Side-Chain Edits in a Nanobody Designed Against a Rubrerythrin-Domain Protein

The target was a rubrerythrin diiron-binding domain-containing protein from Chloroflexota.

Target sequence: MNQQDRTIAALFDRLIRGEKATQTFYLRLSEMFAHEPRAAEVWWKLAADEASHIHLLEQAREGLTAEQLAAPADPEFLRVARNAAAHSPEEGLAQVQTLEDAYQLAHATEHTEFNAVFEVVISELFPVAVQRPFVRSQLQEHVDRLGALEPPEWRYSVVAKRGTEGEK

Starting nanobody, numbered sequentially rather than by an antibody scheme: QVQLVESGGGLVQAGGSLRLSCTASGRTSSILMMAWFRQAPGKEREFLATVDWSDGTAYYMDSVKGRFTISRDKGKNTVYLQMDSLKPEDTAVYYCTAIEFSGGLHEYWGQGTQVTVSS

The predicted pose of the binder on its target:
């Protein structure tokens, strides 16, 4: 990696790309389960949560000077962000056959070290006294939306649909 | 708070077109996404299309892709749904929604506008 790939600016770029990939993943799930309106709406709300995460990252970045953005980022944060940006959860969609498969993939996506890095980055760039509990509660509410897809027996019964070309 | 008002619904013959509008007022500066849903009689509400408010990127459910176009005008705080090649099965009440972020994620809905497509 060169120096430009190791900066705070590079960290933000990769975190934002990771959040955008997850937003797209949830929008694709909403399409695949459009015939089950309860599931489609949950996926859409999860996508909206990702839009809020992107917004927070963009606001934090806007608050930094060019010198701050050029400063070195924590190497472990860079590693986590790079991995998330390079490996979209969208890659798993081809293997989703039921809502249970989608649920397990979403659950795995939401229990990664990426969210921990996001929490630390946002909490360090906003007023400390309120930021960490707020960010933590937003991430918890985000993950808790998956609870609207209970129970597992129902999830096994809902078959994914693929593309408008396949609807016929 | 955000208030949403839909307009542009009505009666149209199959194959025809309509353009729906939804204007947001109130705390609109923190809107992140807007969307269109519809609900046909006796059916559950169906998600149709959404637009990212900041960059205008649009996403469509496959059932309407190629026939419907969502767009937004940030200056007017308005989202549009252009509906072409309308079919009788598109008959529904169409709802505008907005996702807003201010101390948490907040969801707002309009009252809906009726679209009726006659054969």
């Amino acid at each position: 990696m060169n120096q430009q790939d190791r900066t705070i600016a590079a960290l933000f770029d990769r975190l934002i790309r990771g959040e955008k990939a997850t937003q797209t993943f949830y929008l694709r799930l909403s399409e695949m389960f459009a015939h089950e309106p309860r599931a489609a709406e949950v996926w859409w709300k999860l996508a909206a949560d990702e839009a809020s995460h992107i917004h927070l990252l963009e606001q934090a970045r806007e608050g930094l000077t060019a010198e701050q953005l050029a400063a070195p980022a924590d190497p472990e944060f860079l590693r986590v962000a790079r991995n998330a940006a390079a490996h979209s959860p969208e890659e798993g969609l081809a293997q989703v056959q039921t809502l249970e498969d989608a649920y397990q993939l979403a659950h795995a996506t939401e229990h990664t070290e990426f969210n921990a890095v996001f929490e630390v980055v946002i909490s360090e760039l906003f007023p400390v006294a309120v930021q960490r509990p707020f960010v933590r509660s937003q991430l918890q509410e985000h993950v808790d939306r998956l609870g609207a897809l209970e129970p597992p027996e129902w999830r096994y019964s809902v078959v994914a649909k693929r593309g408008t070309e396949g609807e016929k | 708070q955000v208030q949403l008002v839909e307009s542009g619904g009505g009666l149209v013959q199959a194959g025809g077109s309509l353009r729906l509008s939804c204007t947001a007022s109130g705390r609109t500066s923190s809107i992140l996404m807007m969307a269109w849903f519809r609900q046909a009689p006796g059916k559950e509400r169906e998600f149709l299309a959404t637009v990212d408010w900041s960059d205008g990127t649009a996403y469509y459910m496959d059932s309407v892709k190629g026939r419907f176009t969502i767009s937004r005008d940030k200056g007017k705080n308005t989202v549009y749904l252009q509906m072409d090649s309308l079919k009788p099965e598109d008959t529904a009440v169409y709802y505008c929604t907005a996702i807003e972020f201010s101390g948490g994620l907040h969801e707002y809905w309009g009252q809906g506008t009726q679209v009726t497509v006659s054969s």

All structures and binding effects described here were inferred by computation, and none was observed experimentally.

The first mutant combined L32I and F101H. Relative to the reference (the best design so far, initially the starting nanobody), the pair was predicted to strongly disfavor complex formation. Binder L32 in CDR1 had rested against target A51, S52 and H55, while F101 in CDR3 had covered target S52, H55, L56 and F134. The mutant could not be placed reliably on the target. A differently branched chain and a more polar ring may both have disturbed this shared helical patch, but their effects could not be separated.

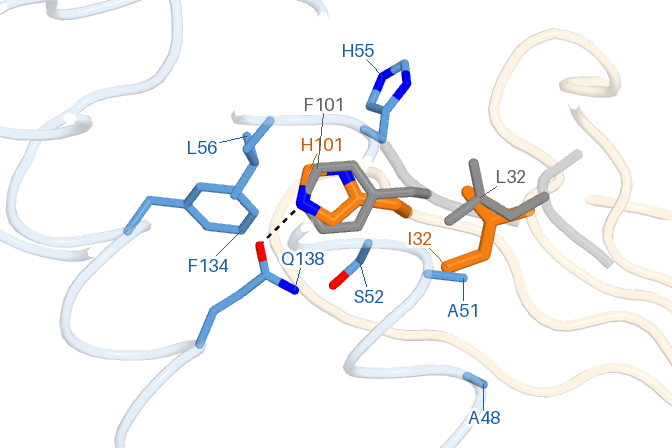
L32I and F101H near target A51, S52, H55, L56 and F134, with old side chains gray, new ones orange and target residues blue. These views use one predicted model apiece and draw its polar contacts as dashes; some don't hold up in repeat predictions, and the text doesn't count them.

Should the binder carry T97L and I99F, both in CDR3, its affinity was predicted to fall. L97 pressed against target W44, which threonine had only grazed, but F99 kept only target A48 from isoleucine's contacts with A48 and W44. Binder A35 and T50 also lost touch with W44, and the T50 hydrogen bond disappeared. The added bulk probably displaced the tryptophan from a snug seat.

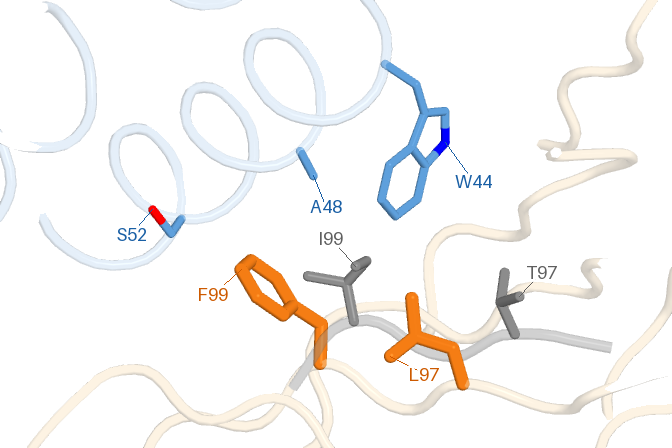
T97L and I99F beside target W44, A48 and S52.

With E100D and G103F in CDR3, the modelled grip on the target was tighter than before. Position 100 had no persistent target contact with either acid, and position 103 only brushed target F134 as either glycine or phenylalanine. The contacts therefore did not explain the gain, and neither edit could take sole credit. This mutant became the reference.

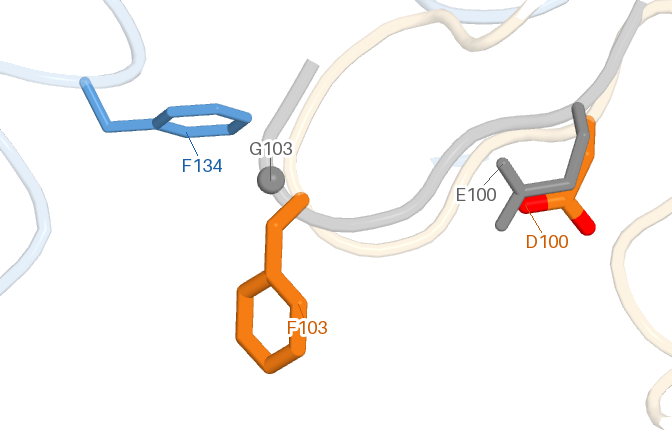
E100D and G103F with target F134.

For T97D, the model expected binding to fall sharply. In the new reference, binder T97 lay against target W44, whereas aspartate scarcely reached it. Binder M33 gained contact with W44, but T50 lost its hydrogen bond to that residue, and binder D62 came near the like-charged target E31. A carboxylate is costly to strip of water, which likely made it a poor neighbor for the indole ring.

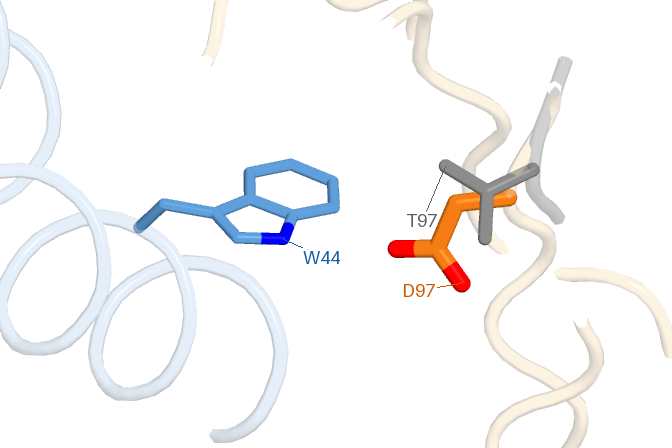
T97D beside target W44.

The predicted effect of the CDR3 edit G104Y on affinity was detrimental. Glycine had only skimmed target F134 and Q138. Tyrosine made fuller contact with both, but binder F101 lost its hold on F134. The new ring seemed to gain its contacts at the expense of an existing one, perhaps by reshaping the loop.

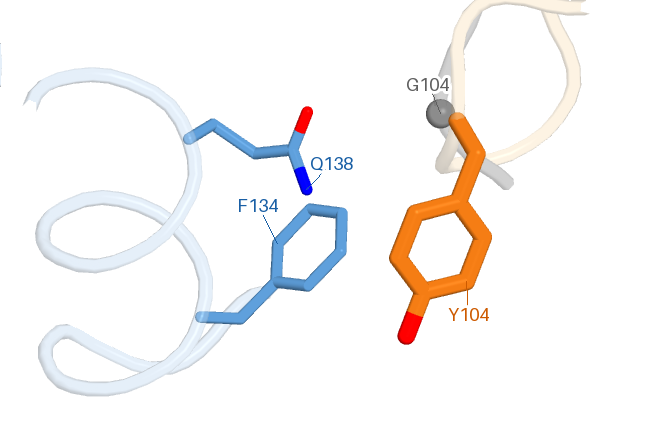
G104Y next to target F134 and Q138.

Predicted affinity for the Y59Q mutant went down. Glutamine at this CDR2 position still leaned on target L27, as tyrosine had, but nearby binder M61 lost contact with target S30. A long, flexible polar chain may have supported this edge of the interface less well than the rigid ring.

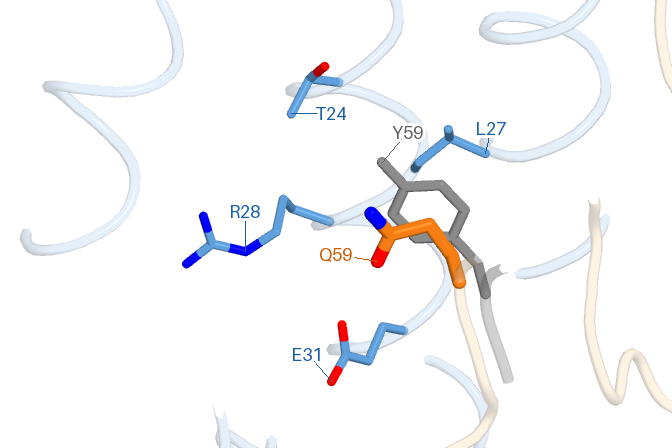
Y59Q among target T24, L27, R28 and E31.

Relative to the reference, T97M appeared in the computation to strongly disfavor complex formation. Methionine touched target W44 just as threonine had, yet binder T50 lost its hydrogen bond to W44, binder R45 lost its salt bridge to target E41, and binder D62 approached target E31. Every mutant with leucine, aspartate or methionine at 97 had broken the T50 bond. This suggested that threonine's compact shape helped keep the tryptophan in register.

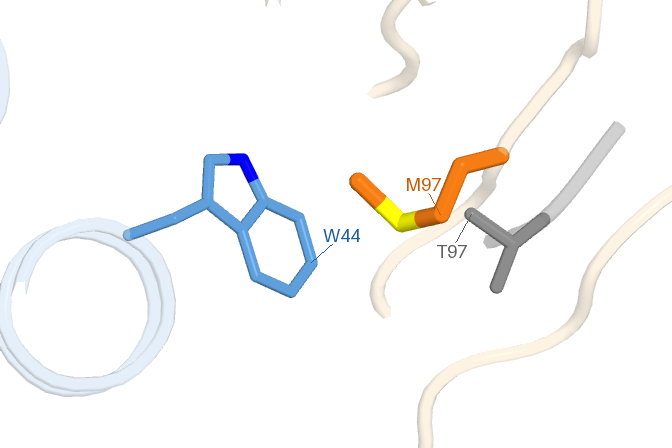
T97M against target W44.

With L105S in CDR3, the binder's affinity was expected to rise. Leucine had lain against target D49, placing a nonpolar group beside a charged one. Serine gave up that contact and formed a hydrogen bond to target S52. A small hydroxyl group evidently suited this polar stretch of helix better, and it may also have left D49 more accessible to water. The edit was carried into the reference alongside E100D and G103F.

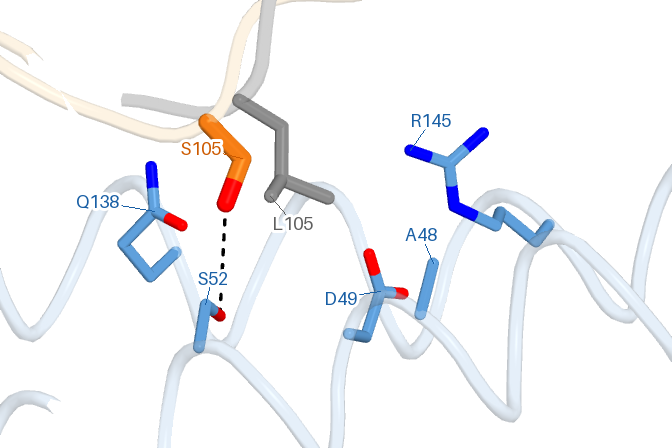
L105S near target A48, D49, S52, Q138 and R145.

The G104S mutant's predicted grip was far looser than before. Binder G104 had made only glancing contact with target F134 and Q138, and with serine there, no dependable binding pose emerged. Since this small side chain failed to help, as had the large tyrosine, bulk alone was an unlikely explanation. Glycine can adopt backbone angles that other residues resist, and CDR3 may have needed that freedom.

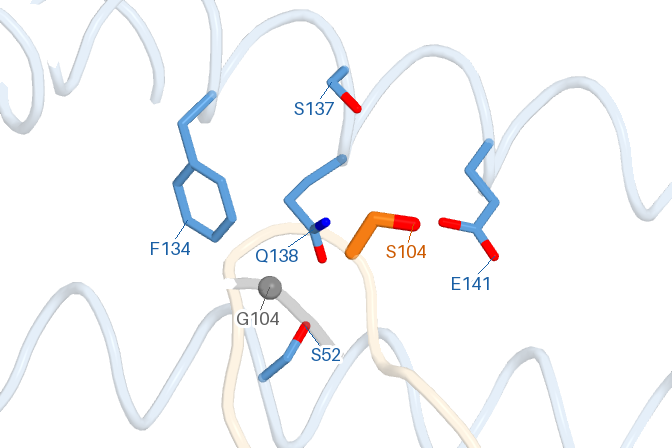
G104S laid onto the earlier design's pose, with target S52, F134, S137, Q138 and E141.

For H106K in CDR3, the model expected binding to drop steeply. Neither histidine nor lysine made lasting contact with the target. Elsewhere, binder F103 settled against target F134, and binder M33 lost contact with target L27. These shifts did not account for so large a loss, which may have arisen indirectly through the shape of the loop.

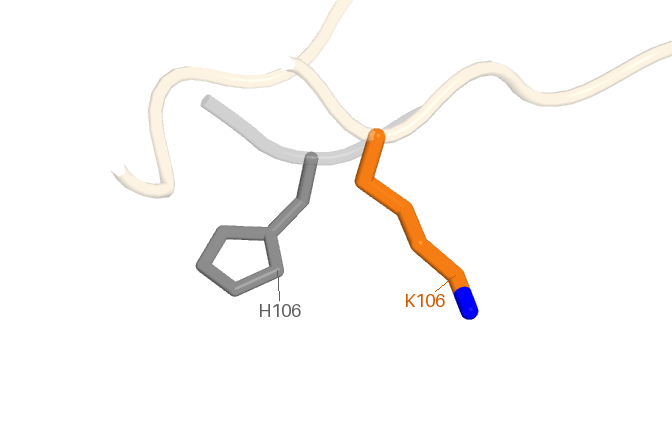
H106K, with no target residue close enough to be drawn.

The computed effect of F103L on affinity was strongly detrimental. Binder F103 had touched target F134 only lightly, and leucine had no steady target contact at all. So faint a contact hardly explained the result, but the single edit did show that the predictions preferred phenylalanine to an aliphatic residue here. Its flat ring may have helped organize CDR3.

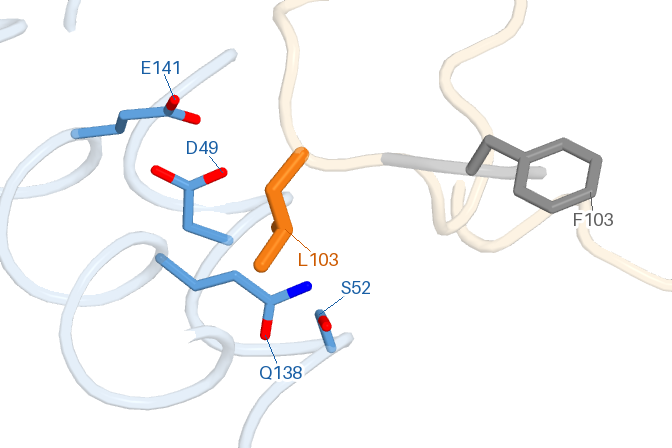
F103L, with the old binder laid onto the new pose, near target D49, S52, Q138 and E141.

Predicted affinity for the mutant carrying S30Y and F103Y went down markedly. Binder position 30 in CDR1 grazed target H55 before and after, and position 103 likewise stayed at the fringe of target F134. The contacts offered no explanation. Either the bulk at 30 or the extra hydroxyl at 103 could have been responsible, so it remained unclear whether another aromatic residue could stand in for F103.

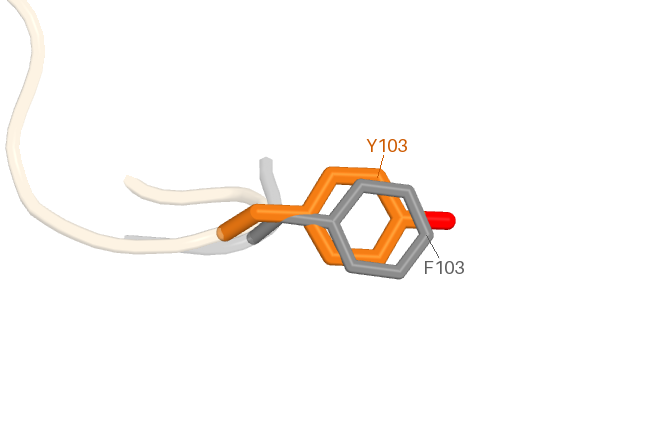
F103Y, with no target residue near enough to appear.

Relative to the reference, S30D together with F103L was predicted to weigh heavily against complex formation. Binder positions 30 and 103 lost their light contacts with target H55 and F134, respectively, and binder M33 parted from target L27. Because F103L had already caused a large loss alone, this mutant revealed little about aspartate at 30, except that it did not rescue the leucine.

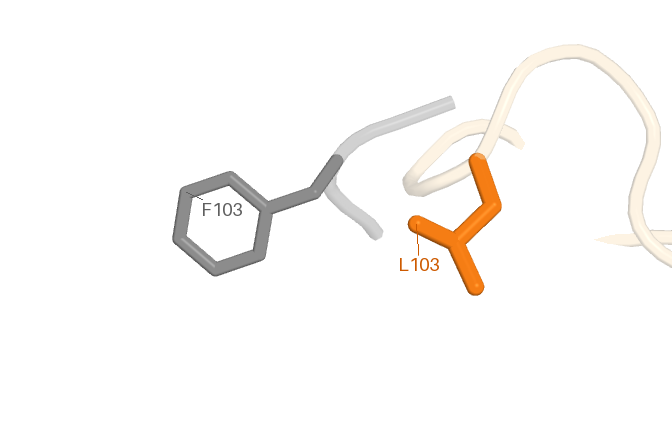
F103L, with the old binder laid onto the new pose and no target residue within drawing range.

Should the binder carry M33L in CDR1, its computed affinity would fall. Methionine had spanned target L27, A48 and A51, while leucine reached only the two alanines. Binder D52 also lost its hydrogen bond to target Q23. The longer, unbranched methionine probably fitted the space between these helices more easily and left neighboring CDR2 undisturbed.

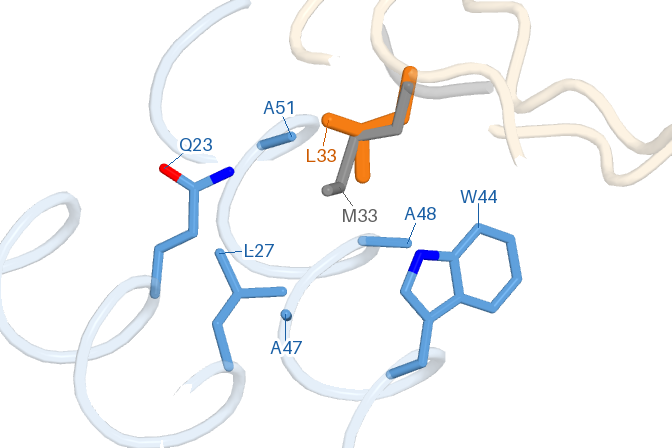
M33L among target Q23, L27, W44, A47, A48 and A51.

With L32E and D52E, the modelled grip was much looser than before. Binder E32 kept leucine's contacts with target A51, S52 and H55, but brought a charge onto a patch previously covered by hydrocarbon. In CDR2, the longer E52 lost aspartate's hydrogen bond to target Q23 and merely skimmed Q23 and L27. New contacts from binder F103 to target F134 and from binder E107 to target K45 did not compensate. Either edit could plausibly have caused the loss.

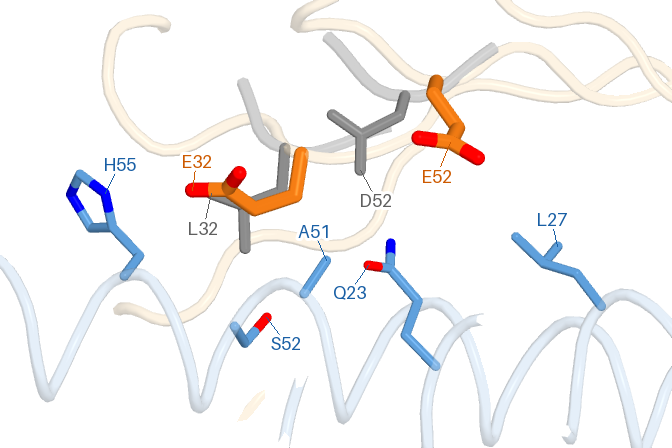
L32E and D52E with target Q23, L27, A51, S52 and H55.

For Y59T, the model expected binding to rise. Binder Y59 had rested on target L27, whereas threonine lay against target E31. Binder M33 also let go of L27, so contact with that leucine was evidently dispensable. Glutamine had fared worse at 59, which argued against polarity alone as the reason. Threonine's short, branched side chain favors β-strands and may have allowed a better seat against the helix. Y59T joined the reference.

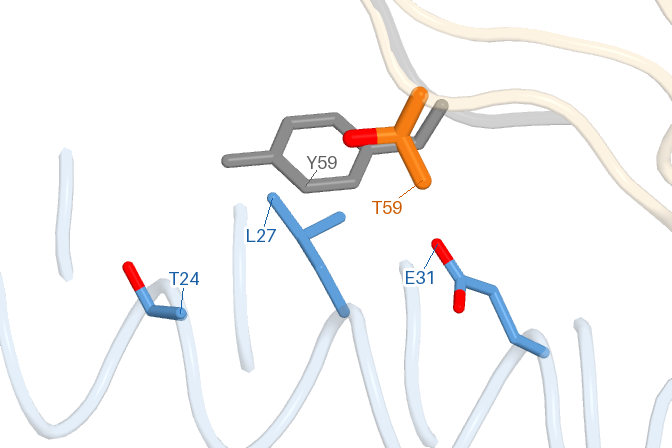
Y59T beside target T24, L27 and E31.

The predicted effect of L32F with D52K on affinity was severely detrimental. In the reference, binder L32 fitted against target A51, S52 and H55, and binder D52 was hydrogen-bonded to target Q23. The mutant yielded no trustworthy pose. Phenylalanine may have crowded the helix, and lysine replaced a short hydrogen-bond acceptor with a long, positively charged donor, but neither effect was isolated.

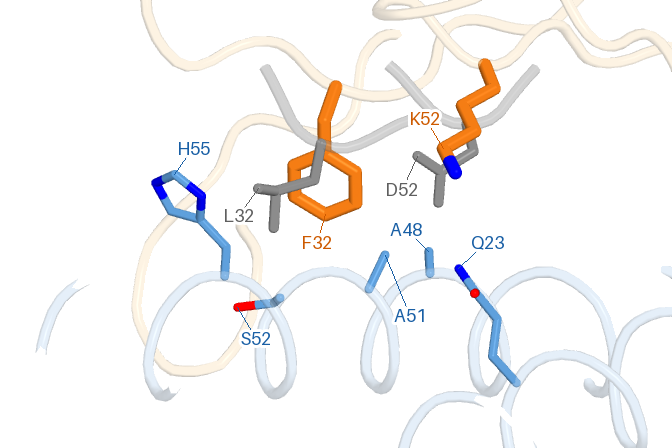
L32F and D52K near target Q23, A48, A51, S52 and H55.

When G104S was tried in the reference containing Y59T, predicted affinity went down sharply. Where glycine had skimmed target F134 and Q138, serine brushed target D49, Q138, E141, H142 and R145. Binder K65 gained a salt bridge to target E31, and binder F103 met target L56. However, binder D52 lost its bond to target Q23, and binder T59 left E31 as the like-charged binder D62 approached it. These widespread changes suggested a shifted pose, again consistent with a structural role for glycine.

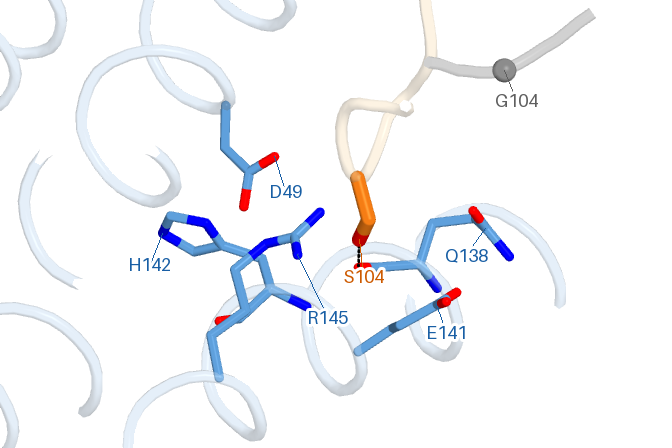
G104S, with the old binder laid onto the new pose, near target D49, Q138, E141, H142 and R145.

The best design overall carried Y59T, E100D, G103F and L105S. It was predicted to bind far better than the starting nanobody, and its interface was modelled with confidence.

Final sequence: QVQLVESGGGLVQAGGSLRLSCTASGRTSSILMMAWFRQAPGKEREFLATVDWSDGTATYMDSVKGRFTISRDKGKNTVYLQMDSLKPEDTAVYYCTAIDFSFGSHEYWGQGTQVTVSS

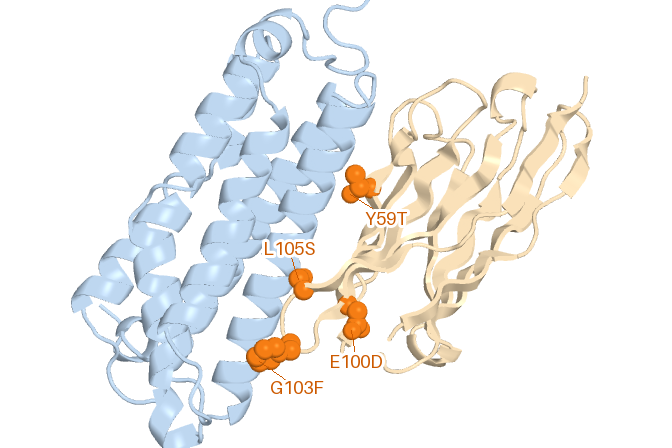
The final complex, with the target pale blue, the binder pale orange and the side chains that differ from the start shown as orange spheres.

Above all, the predictions favored a close-fitting, largely nonpolar seat for target W44. Binder A35, F37, F47, T50, T97 and I99 formed it, with T50 supplying a hydrogen bond. Farther along the helix, binder L32, M33 and F101 covered target A48, A51, S52, H55 and L56, while F103 reached target F134. Methionine was preferred to leucine at 33, and phenylalanine to leucine at 103. Support for L32, I99 and F101 was less direct, since each was changed only in a double mutant.

Around this core, the predictions favored short polar residues in the binder: serine at 105 near target D49 and S52, threonine at 59 against target E31, and probably aspartate at 52 for target Q23. Binder M61 covered target S30, E31 and A34, and binder R45 and E107 formed salt bridges to target E41 and K45, respectively. The changes to avoid were extra bulk or charge at 97, a side chain at 104, and lysine at 106. Several new contacts came with weaker predicted binding, so the favored designs were those that refined the edges while preserving the fit around W44 and, apparently, the shape of CDR3.